# Recognition of a bacterial ASCH domain-containing protein by a nanobody

An arginine on a strand of the target, a bacterial ASCH domain-containing protein, placed a positive charge within a site lined with aromatic rings and exposed backbone.

Target sequence: MSVAVQPPLHKANVGSSSLKKYVLTLSKNFMSTHPKAGQPTNFFIKVQQGEKIHTIRGNYELWQKRISEINNGKAVLCIREWSGKPYRSAQTELMQLNKVGLQKIEWTPLGWFIDGVESDVRTKKLARNDGLSLEDFAAWFKGGIVMEDKYNMEPMAIIHFTDFRY

Starting nanobody: QVQLQESGGGLVQAGGSLRLSCAASGSISSNSVMGWYRQAPGKEREFVATIPYDGNADYADSVKGRFTISRDNAKNTVYLQMNSLKPEDTAVYYCAVAQFAYGGELDDFDYWGQGTQVTVSS

This is the structural model for those sequences.
């Protein structure tokens, strides 16, 4: 019984060493500042199962430039995981993607916006698509999303591994 | 917007010491990782050290025991104390921040400084 091409992921078909590579690391374990520190996230398994269909990163402008290069065939996105402790272990390359989606997400005092449109997407759905429970998602982003903090007004990137869009 | 400014680079004799500083303007997440990377002429940028908000630092093997990374979360500032410097440490040193600690790869960092030159003469 083979697993058909079920992942909606856009895998790279060309292993050219001359193409620019952008690395996107999936956290194997919850970081030391999270309540579940040291516990497995299971992010890659969730990507393979279609449960984790995107990731959220800061600096929308940076990712816009990188993703434009990927989608224009000038680069590939390498999704990797450390086999052990970061910077002290071999990396496992989990997949390469030659096409990824991008949406802008902004949290404001008036609510949150996707691609400039006020969204009725519940935080629970965003968290689930990111491969986290609502509780774990809130803890992951809580320290960076402080109501008194101007960071909440900076655009972030939703990097889509599938064709799903909000 | 987060902007990063490095300082403390310069020319030093082999065996000497330098202390780099990097101040971040704007808001820095309590799930952030701050780090130092370096790039020698004609070489790829390489990892030097990272420190998450809680202070559990990691280092490249080539600098362990000689370099110490630290951060002052109240000042949004990261430091790199570089001791026992070697000519091989000559490079432009870049400060970097990853706002939500998604991992430790070069390309996972969201914000980068402009760099400060460190030159170690023999």
């Amino acid at each position: 019984m083979s697993v058909a091409v079920q992942p909606p992921l856009h895998k790279a078909n060309v292993g050219s060493s001359s193409l620019k590579k952008y690395v996107l690391t999936l956290s194997k374990n919850f970081m030391s500042t999270h309540p579940k520190a040291g516990q497995p996230t299971n992010f890659f398994i969730k990507v393979q199962q279609g449960e984790k269909i995107h990731t959220i990163r800061g600096n929308y402008e940076l990712w816009q430039k990188r993703i434009s290069e990927i989608n224009n065939g000038k680069a590939v996105l390498c999704i990797r995981e450390w086999s052990g402790k970061p910077y002290r272990s071999a990396q496992t390359e989990l997949m390469q993607l030659n096409k990824v989606g991008l949406q802008k997400i902004e949290w404001t005092p008036l609510g949150w916006f996707i691609d400039g449109v006020e969204s009725d997407v519940r935080t629970k759905k965003l968290a689930r698509n990111d491969g986290l429970s609502l509780e774990d998602f809130a803890a992951w982003f809580k320290g960076g999303i402080v109501m008194e903090d101007k960071y909440n007004m900076e655009p972030m990137a939703i990097i889509h591994f599938t064709d799903f869009r909000y | 917007q987060v902007q990063l400014q490095e300082s403390g680079g310069g020319l030093v004799q082999a065996g000497g010491s330098l202390r780099l500083s990097c101040a971040a303007s704007g808001s820095i997440s309590s799930n952030s990782v701050m780090g130092w990377y370096r790039q020698a002429p004609g070489k790829e940028r390489e990892f030097v050290a990272t420190i998450p908000y809680d202070g559990n630092a990691d280092y490249a093997d080539s600098v362990k025991g000689r370099f110490t990374i630290s951060r002052d979360n109240a000042k949004n500032t990261v430091y790199l104390q570089m001791n026992s410097l070697k000519p091989e440490d000559t490079a432009v040193y870049y400060c970097a921040v990853a706002q939500f600690a998604y991992g430790g790869e070069l390309d996972d960092f969201d914000y980068w400084g402009q760099g400060t030159q460190v030159t170690v003469s023999s």

In the starting model, this arginine, Arg57, formed a salt bridge with binder Asp108 in CDR3, the loop that supplied most of the interface. Numbering is sequential along each chain and follows no antibody scheme.

All structures, gains and losses described here were estimated by computation, not measured. Each variant was made from and compared with the reference, the best design up to that point.

## p.Phe100Leu and p.Ala101Ser

Together, p.Phe100Leu and p.Ala101Ser were predicted to be deleterious. In CDR3, Phe100 had lain against target Phe141, Gly144 and Met156, and Ala101 against Met31. The variant could not be placed reliably. Reduced nonpolar packing was a plausible cause, but neither mutation was tested alone.

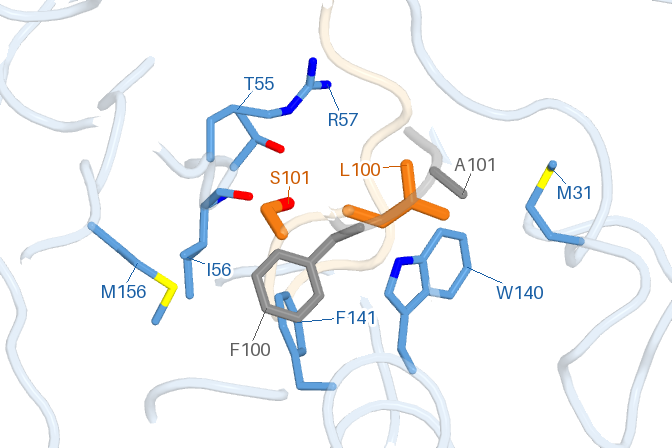
The p.Phe100Leu and p.Ala101Ser variant is laid onto the earlier pose, with old side chains gray, new ones orange and target residues, including Met31, Phe141 and Met156, blue. Only one of the repeated predictions is pictured each time, with dashes for its possible hydrogen bonds; the discussion ignores those that don't recur across predictions.

## p.Gln99Arg and p.Tyr111Leu

The CDR3 pair p.Gln99Arg and p.Tyr111Leu gave a large predicted loss. Gln99 had lacked a stable partner, whereas Tyr111 had rested on target Asn59 and hydrogen-bonded to Glu154. Without a dependable model of the variant, the added charge and the missing ring both remained possible causes.

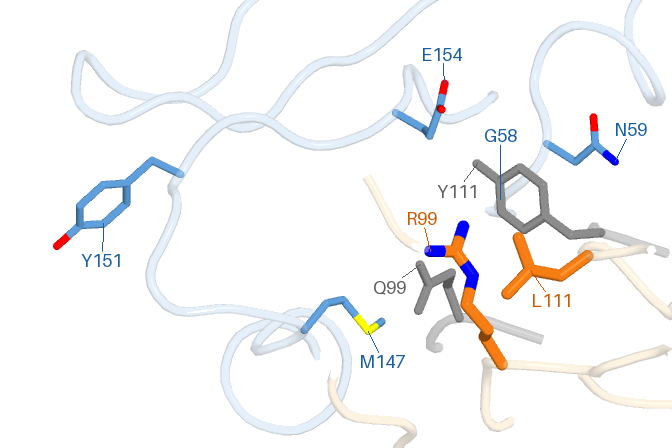
Mutations p.Gln99Arg and p.Tyr111Leu appear with target Asn59, Tyr151 and Glu154.

## p.Leu106Glu

A predicted gain followed p.Leu106Glu, and this variant replaced the starting design as the reference. Neither side chain at this CDR3 position touched the target consistently, so local contacts did not explain the result. Elsewhere, binder Gln1 gained packing with target Glu154, binder Ser27 reached Asn152 and Met153, and binder Lys64 no longer lay near the like-charged Arg88. The benefit may have been indirect.

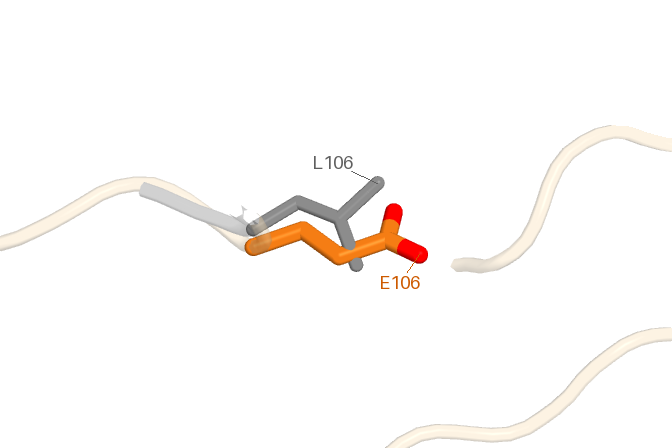
Mutation p.Leu106Glu is shown with no target residue near enough to draw.

## p.Glu105Asp

The mutation p.Glu105Asp was predicted to be beneficial and was carried forward. In the reference, Glu105 of CDR3 had leaned on target Val23, Trp82 and Gln91. Aspartate packed against Val23 and Thr25 and hydrogen-bonded to Gln91, while the backbone of binder Gly103 gained a bond to Thr25. With charge unchanged, the shorter side chain appeared to fit these strands better.

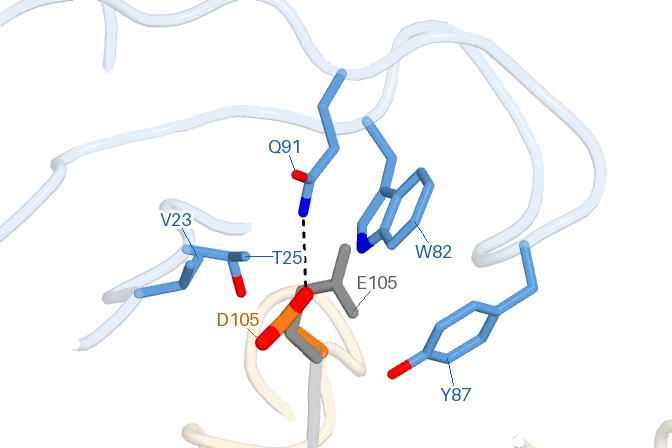
Target Val23, Thr25, Trp82 and Gln91 are drawn around p.Glu105Asp.

## p.Tyr102Leu

For p.Tyr102Leu, the predicted loss was large. The CDR3 tyrosine had packed against target Arg57 and Trp140, hydrogen-bonded to the Ile56 backbone, and bonded through its own backbone to target Ser27. Leucine touched only Met31, and the recently gained bonds to Thr25 and Gln91 disappeared. Lacking both ring and hydroxyl, it probably could not hold the loop in the same place.

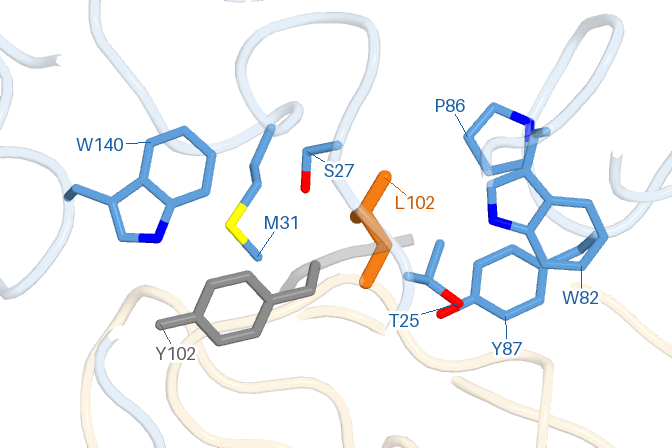
Mutation p.Tyr102Leu is seen with target Ser27, Met31 and Trp140.

## p.Ala101Val and p.Gly104Leu

Combining p.Ala101Val with p.Gly104Leu was predicted to be strongly deleterious. Binder Ala101 had contacted target Met31, and Gly104 had grazed Thr25, Trp82, Pro86 and Tyr87. No reliable arrangement emerged. Either larger side chain could have crowded CDR3, or the loop may have needed the backbone freedom of glycine.

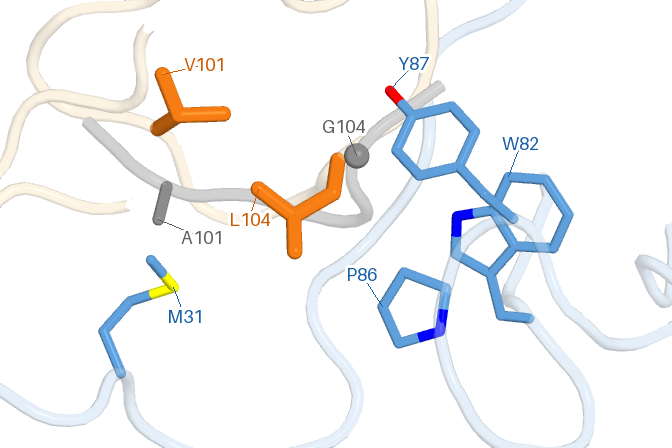
Target Met31, Trp82, Pro86 and Tyr87 accompany p.Ala101Val and p.Gly104Leu.

## p.Asp54Gly

In CDR2, p.Asp54Gly produced a large predicted loss. Aspartate had hydrogen-bonded to target Ser32 and packed against Thr33, which glycine merely brushed. CDR3 also lost bonds to Thr25 and Gln91, and new contacts, including a salt bridge from binder Asp107 to Arg66, did not compensate. The carboxylate seemed well suited to this hydroxyl-bearing target loop.

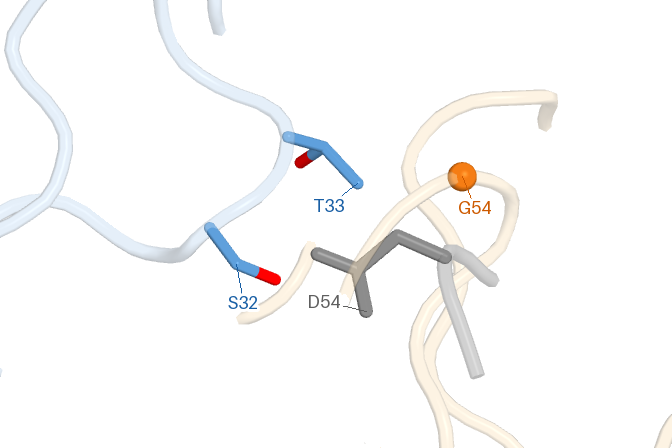
Mutation p.Asp54Gly is drawn beside target Ser32 and Thr33.

## p.Tyr102Trp and p.Asp107Met

The variant carrying p.Tyr102Trp and p.Asp107Met showed a large predicted loss. Binder Tyr102 had sat against target Arg57 and Trp140, while Asp107 had packed along Tyr22 and Val23 and hydrogen-bonded to the Val23 backbone. The new complex was too uncertain to interpret. Tryptophan's bulk, methionine's poor hydrogen bonding, or both could have been responsible.

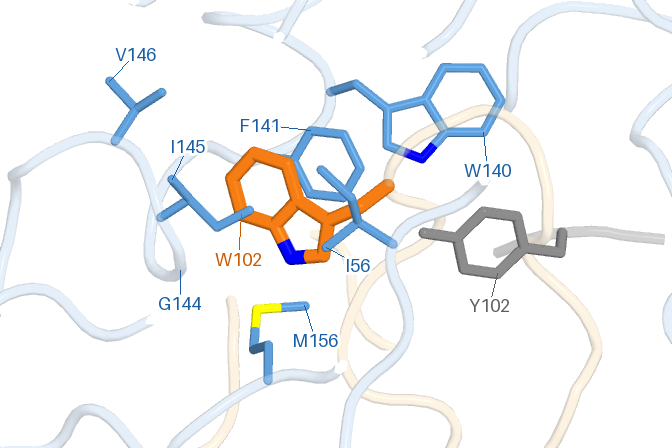
Mutation p.Tyr102Trp is superimposed on the earlier pose near target Ile56, Trp140 and Phe141.

## p.Pro52Ala and p.Asp105Ser

Jointly, p.Pro52Ala and p.Asp105Ser were predicted to be beneficial, and both entered the reference. CDR2 position 52 only skimmed target Ser32 before and after. Binder Ser105 hydrogen-bonded to Thr25 instead of Gln91 and packed against Trp82. Binder Val2 and Ser30 gained bonds to target Glu154 and Gly143, respectively, while Gly103 lost its bond to Thr25. A small hydroxyl side chain plausibly suited position 105, although the credit could not be assigned to either mutation.

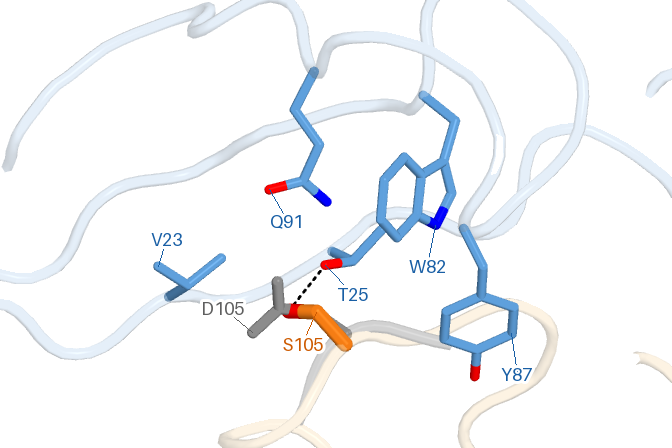
Mutation p.Asp105Ser appears among target Thr25, Trp82 and Gln91.

## p.Tyr53Lys

A predicted loss accompanied p.Tyr53Lys in CDR2. Tyrosine and lysine each made only glancing contact with target Thr33, so the contacts left the difference unexplained.

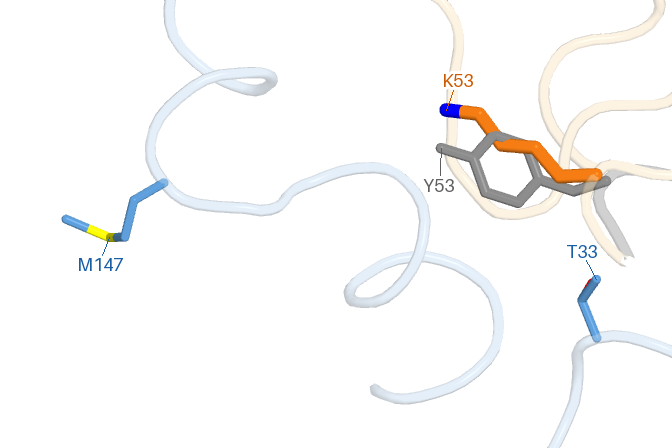
Target Thr33 and Met147 are shown with p.Tyr53Lys.

## p.Ser105Gly

The mutation p.Ser105Gly was predicted to be strongly deleterious. Glycine gave up serine's hydrogen bond to target Thr25 and its packing with Trp82. Nearby, binder Ala101 lost its contact with Arg57, and Asp107 its bond to Val23, although Tyr102 gained packing with Ile56. Taken together, the variants at position 105 suggested a preference for a short side chain still able to hydrogen-bond.

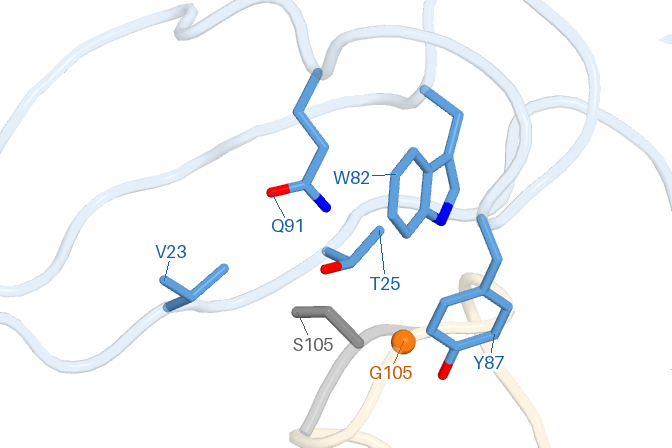
Mutation p.Ser105Gly is pictured with target Thr25, Trp82 and Tyr87.

## p.Asp110Leu

With p.Asp110Leu came a large predicted loss. This CDR3 aspartate had hydrogen-bonded to the backbone of target Gly58 and, through its own backbone, to Asn59. The variant yielded no trustworthy pose, but leucine's inability to form a side-chain hydrogen bond offered a likely reason.

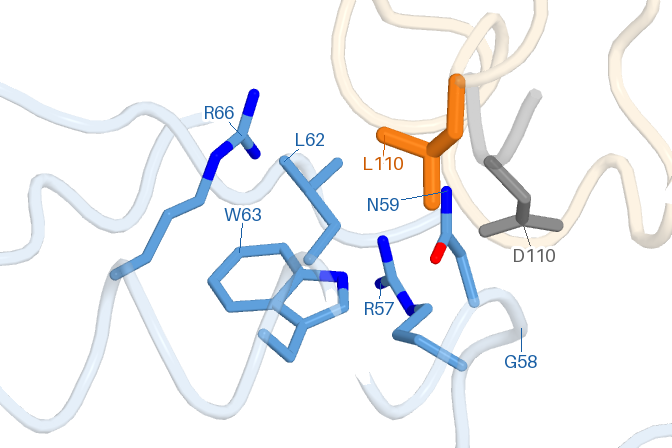
Target Arg57, Gly58, Asn59 and Arg66 are drawn near p.Asp110Leu.

## p.Tyr53Trp and p.Asp107Ser

Pairing p.Tyr53Trp with p.Asp107Ser was predicted to be highly deleterious. Binder position 53 remained at the margin of target Thr33. Ser107 kept the bond to the Val23 backbone but lost the packing with Tyr22 and Val23 and the backbone bond to Arg66. This pointed toward position 107, yet p.Tyr53Lys had shown that position 53 could matter without visible contact changes.

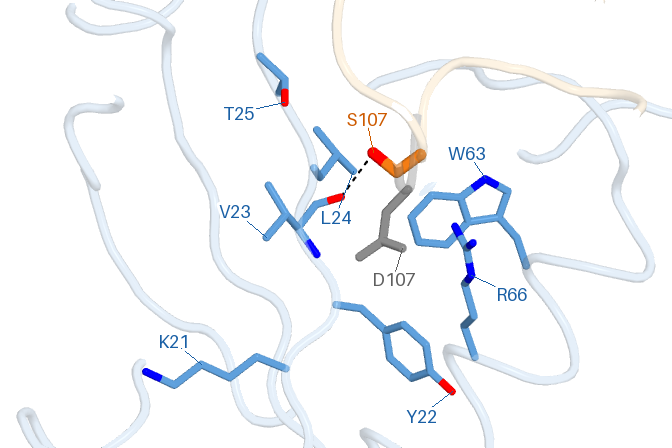
Mutation p.Asp107Ser is shown with target Tyr22, Val23 and Arg66.

## p.Asp108Ile and p.Phe109Ile

The adjacent mutations p.Asp108Ile and p.Phe109Ile led to a large predicted loss. Binder Asp108 had paired with target Arg57 and hydrogen-bonded to the side chain and backbone of Thr25, whereas Phe109 had scarcely reached Leu62 and Tyr87. The variant's placement was uncertain. Removal of the carboxylate was an obvious suspect, but Phe109 might also have supported the loop.

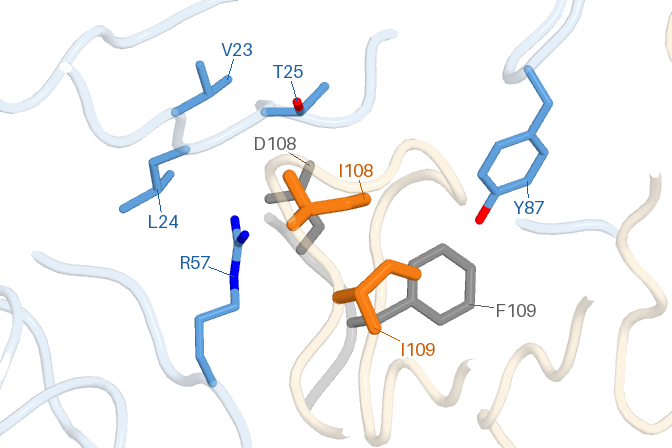
Mutations p.Asp108Ile and p.Phe109Ile appear with target Thr25, Arg57 and Tyr87.

## p.Asp108Gln

On its own, p.Asp108Gln was predicted to be strongly deleterious. Glutamine preserved the bonds to target Thr25 but replaced the Arg57 salt bridge with a hydrogen bond, and binder Asp107 lost its contacts with Tyr22 and Arg66. Hydrogen bonding alone thus seemed insufficient, implicating aspartate's charge, its shorter reach, or both.

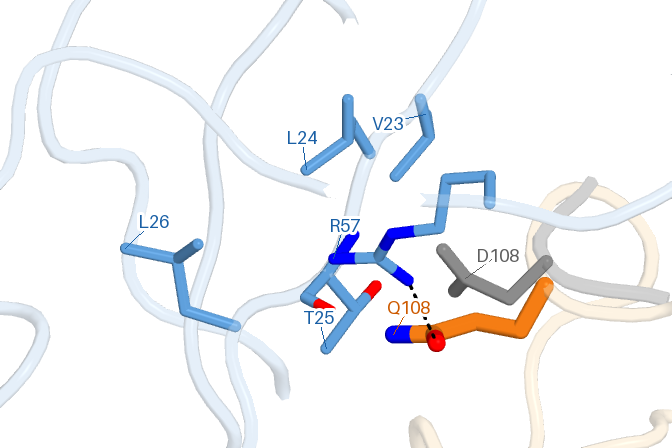
Target Val23, Thr25 and Arg57 are displayed around p.Asp108Gln.

## p.Asp54Arg

The outcome of p.Asp54Arg was a large predicted loss. The binder's aspartate had nestled against target Ser32 and Thr33, bonding to the serine, while the arginine variant could not be positioned with confidence. Since glycine had also fared poorly, a compact hydrogen-bond acceptor appeared to be preferred.

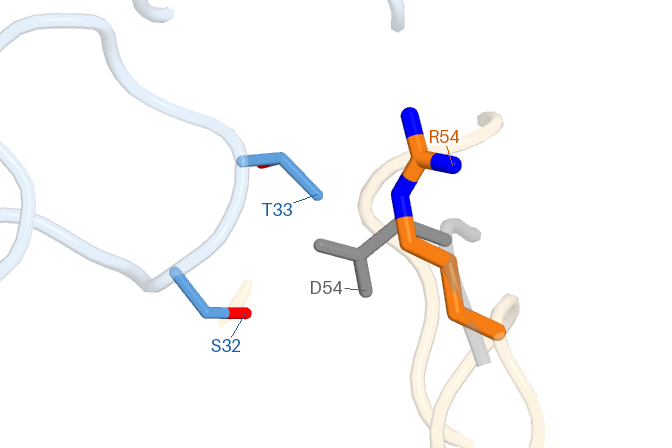
Mutation p.Asp54Arg is seen next to target Ser32 and Thr33.

## p.Asn31Trp

In CDR1, p.Asn31Trp was predicted to be highly deleterious. Asparagine had hydrogen-bonded to target Thr33 and the backbone of Ala139 and Trp140, linking a loop to a helix. No credible complex was obtained, perhaps because a bulky indole could not imitate a small amide that both donates and accepts hydrogen bonds.

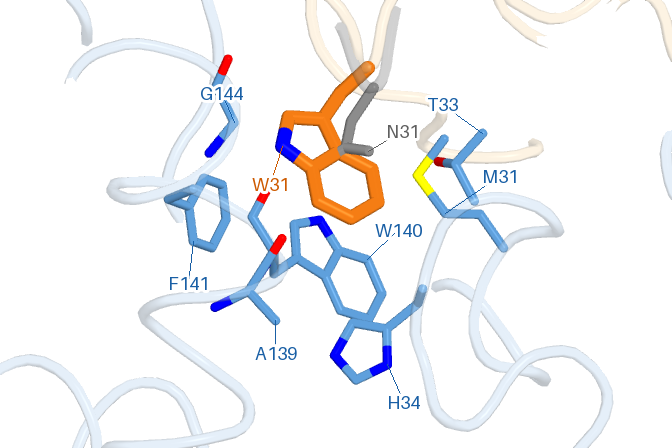
Target Thr33, Ala139 and Trp140 are drawn with p.Asn31Trp.

## The resulting design

The best design carried p.Pro52Ala, p.Glu105Ser (by way of aspartate) and p.Leu106Glu. Its interface was modelled with confidence, and its predicted gain over the start was large.

Final nanobody: QVQLQESGGGLVQAGGSLRLSCAASGSISSNSVMGWYRQAPGKEREFVATIAYDGNADYADSVKGRFTISRDNAKNTVYLQMNSLKPEDTAVYYCAVAQFAYGGSEDDFDYWGQGTQVTVSS

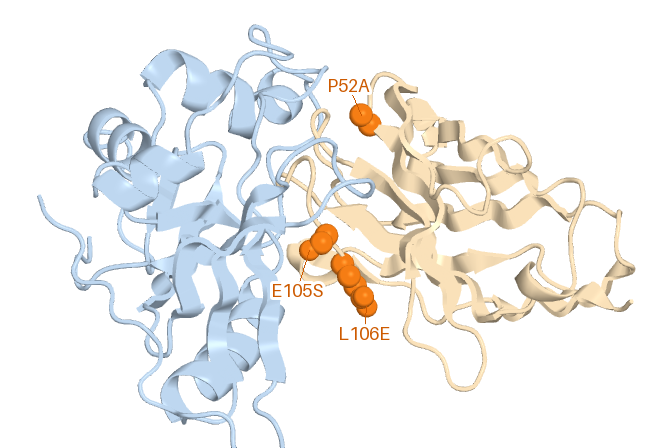
The whole final complex shows the target in pale blue, the binder in pale orange and side chains differing from the start as orange spheres.

## What the predictions favored

The predictions favored short polar side chains matched to the target's backbone, hydroxyl groups and charge. On the binder, these were Asp108 against target Arg57 and Thr25, Asp110 at Gly58, Asp54 at Ser32, Asn31 between Thr33 and Trp140, and probably Asp107 along Val23. Position 105 did best with a small hydrogen-bonding residue, and glutamate was preferred to leucine at 106 despite having no steady partner.

Among the binder's aromatic residues, tyrosine was strongly favored over leucine at 102, where it finally lay against target Met31, and favored over lysine at 53. Support for Phe100 and Tyr111 came only from paired mutations. The changes to avoid were neutralizing or reversing the acids at 54, 108 and 110, trimming 54 or 105 to glycine, and adding bulk at 31 or at 101 and 104 together.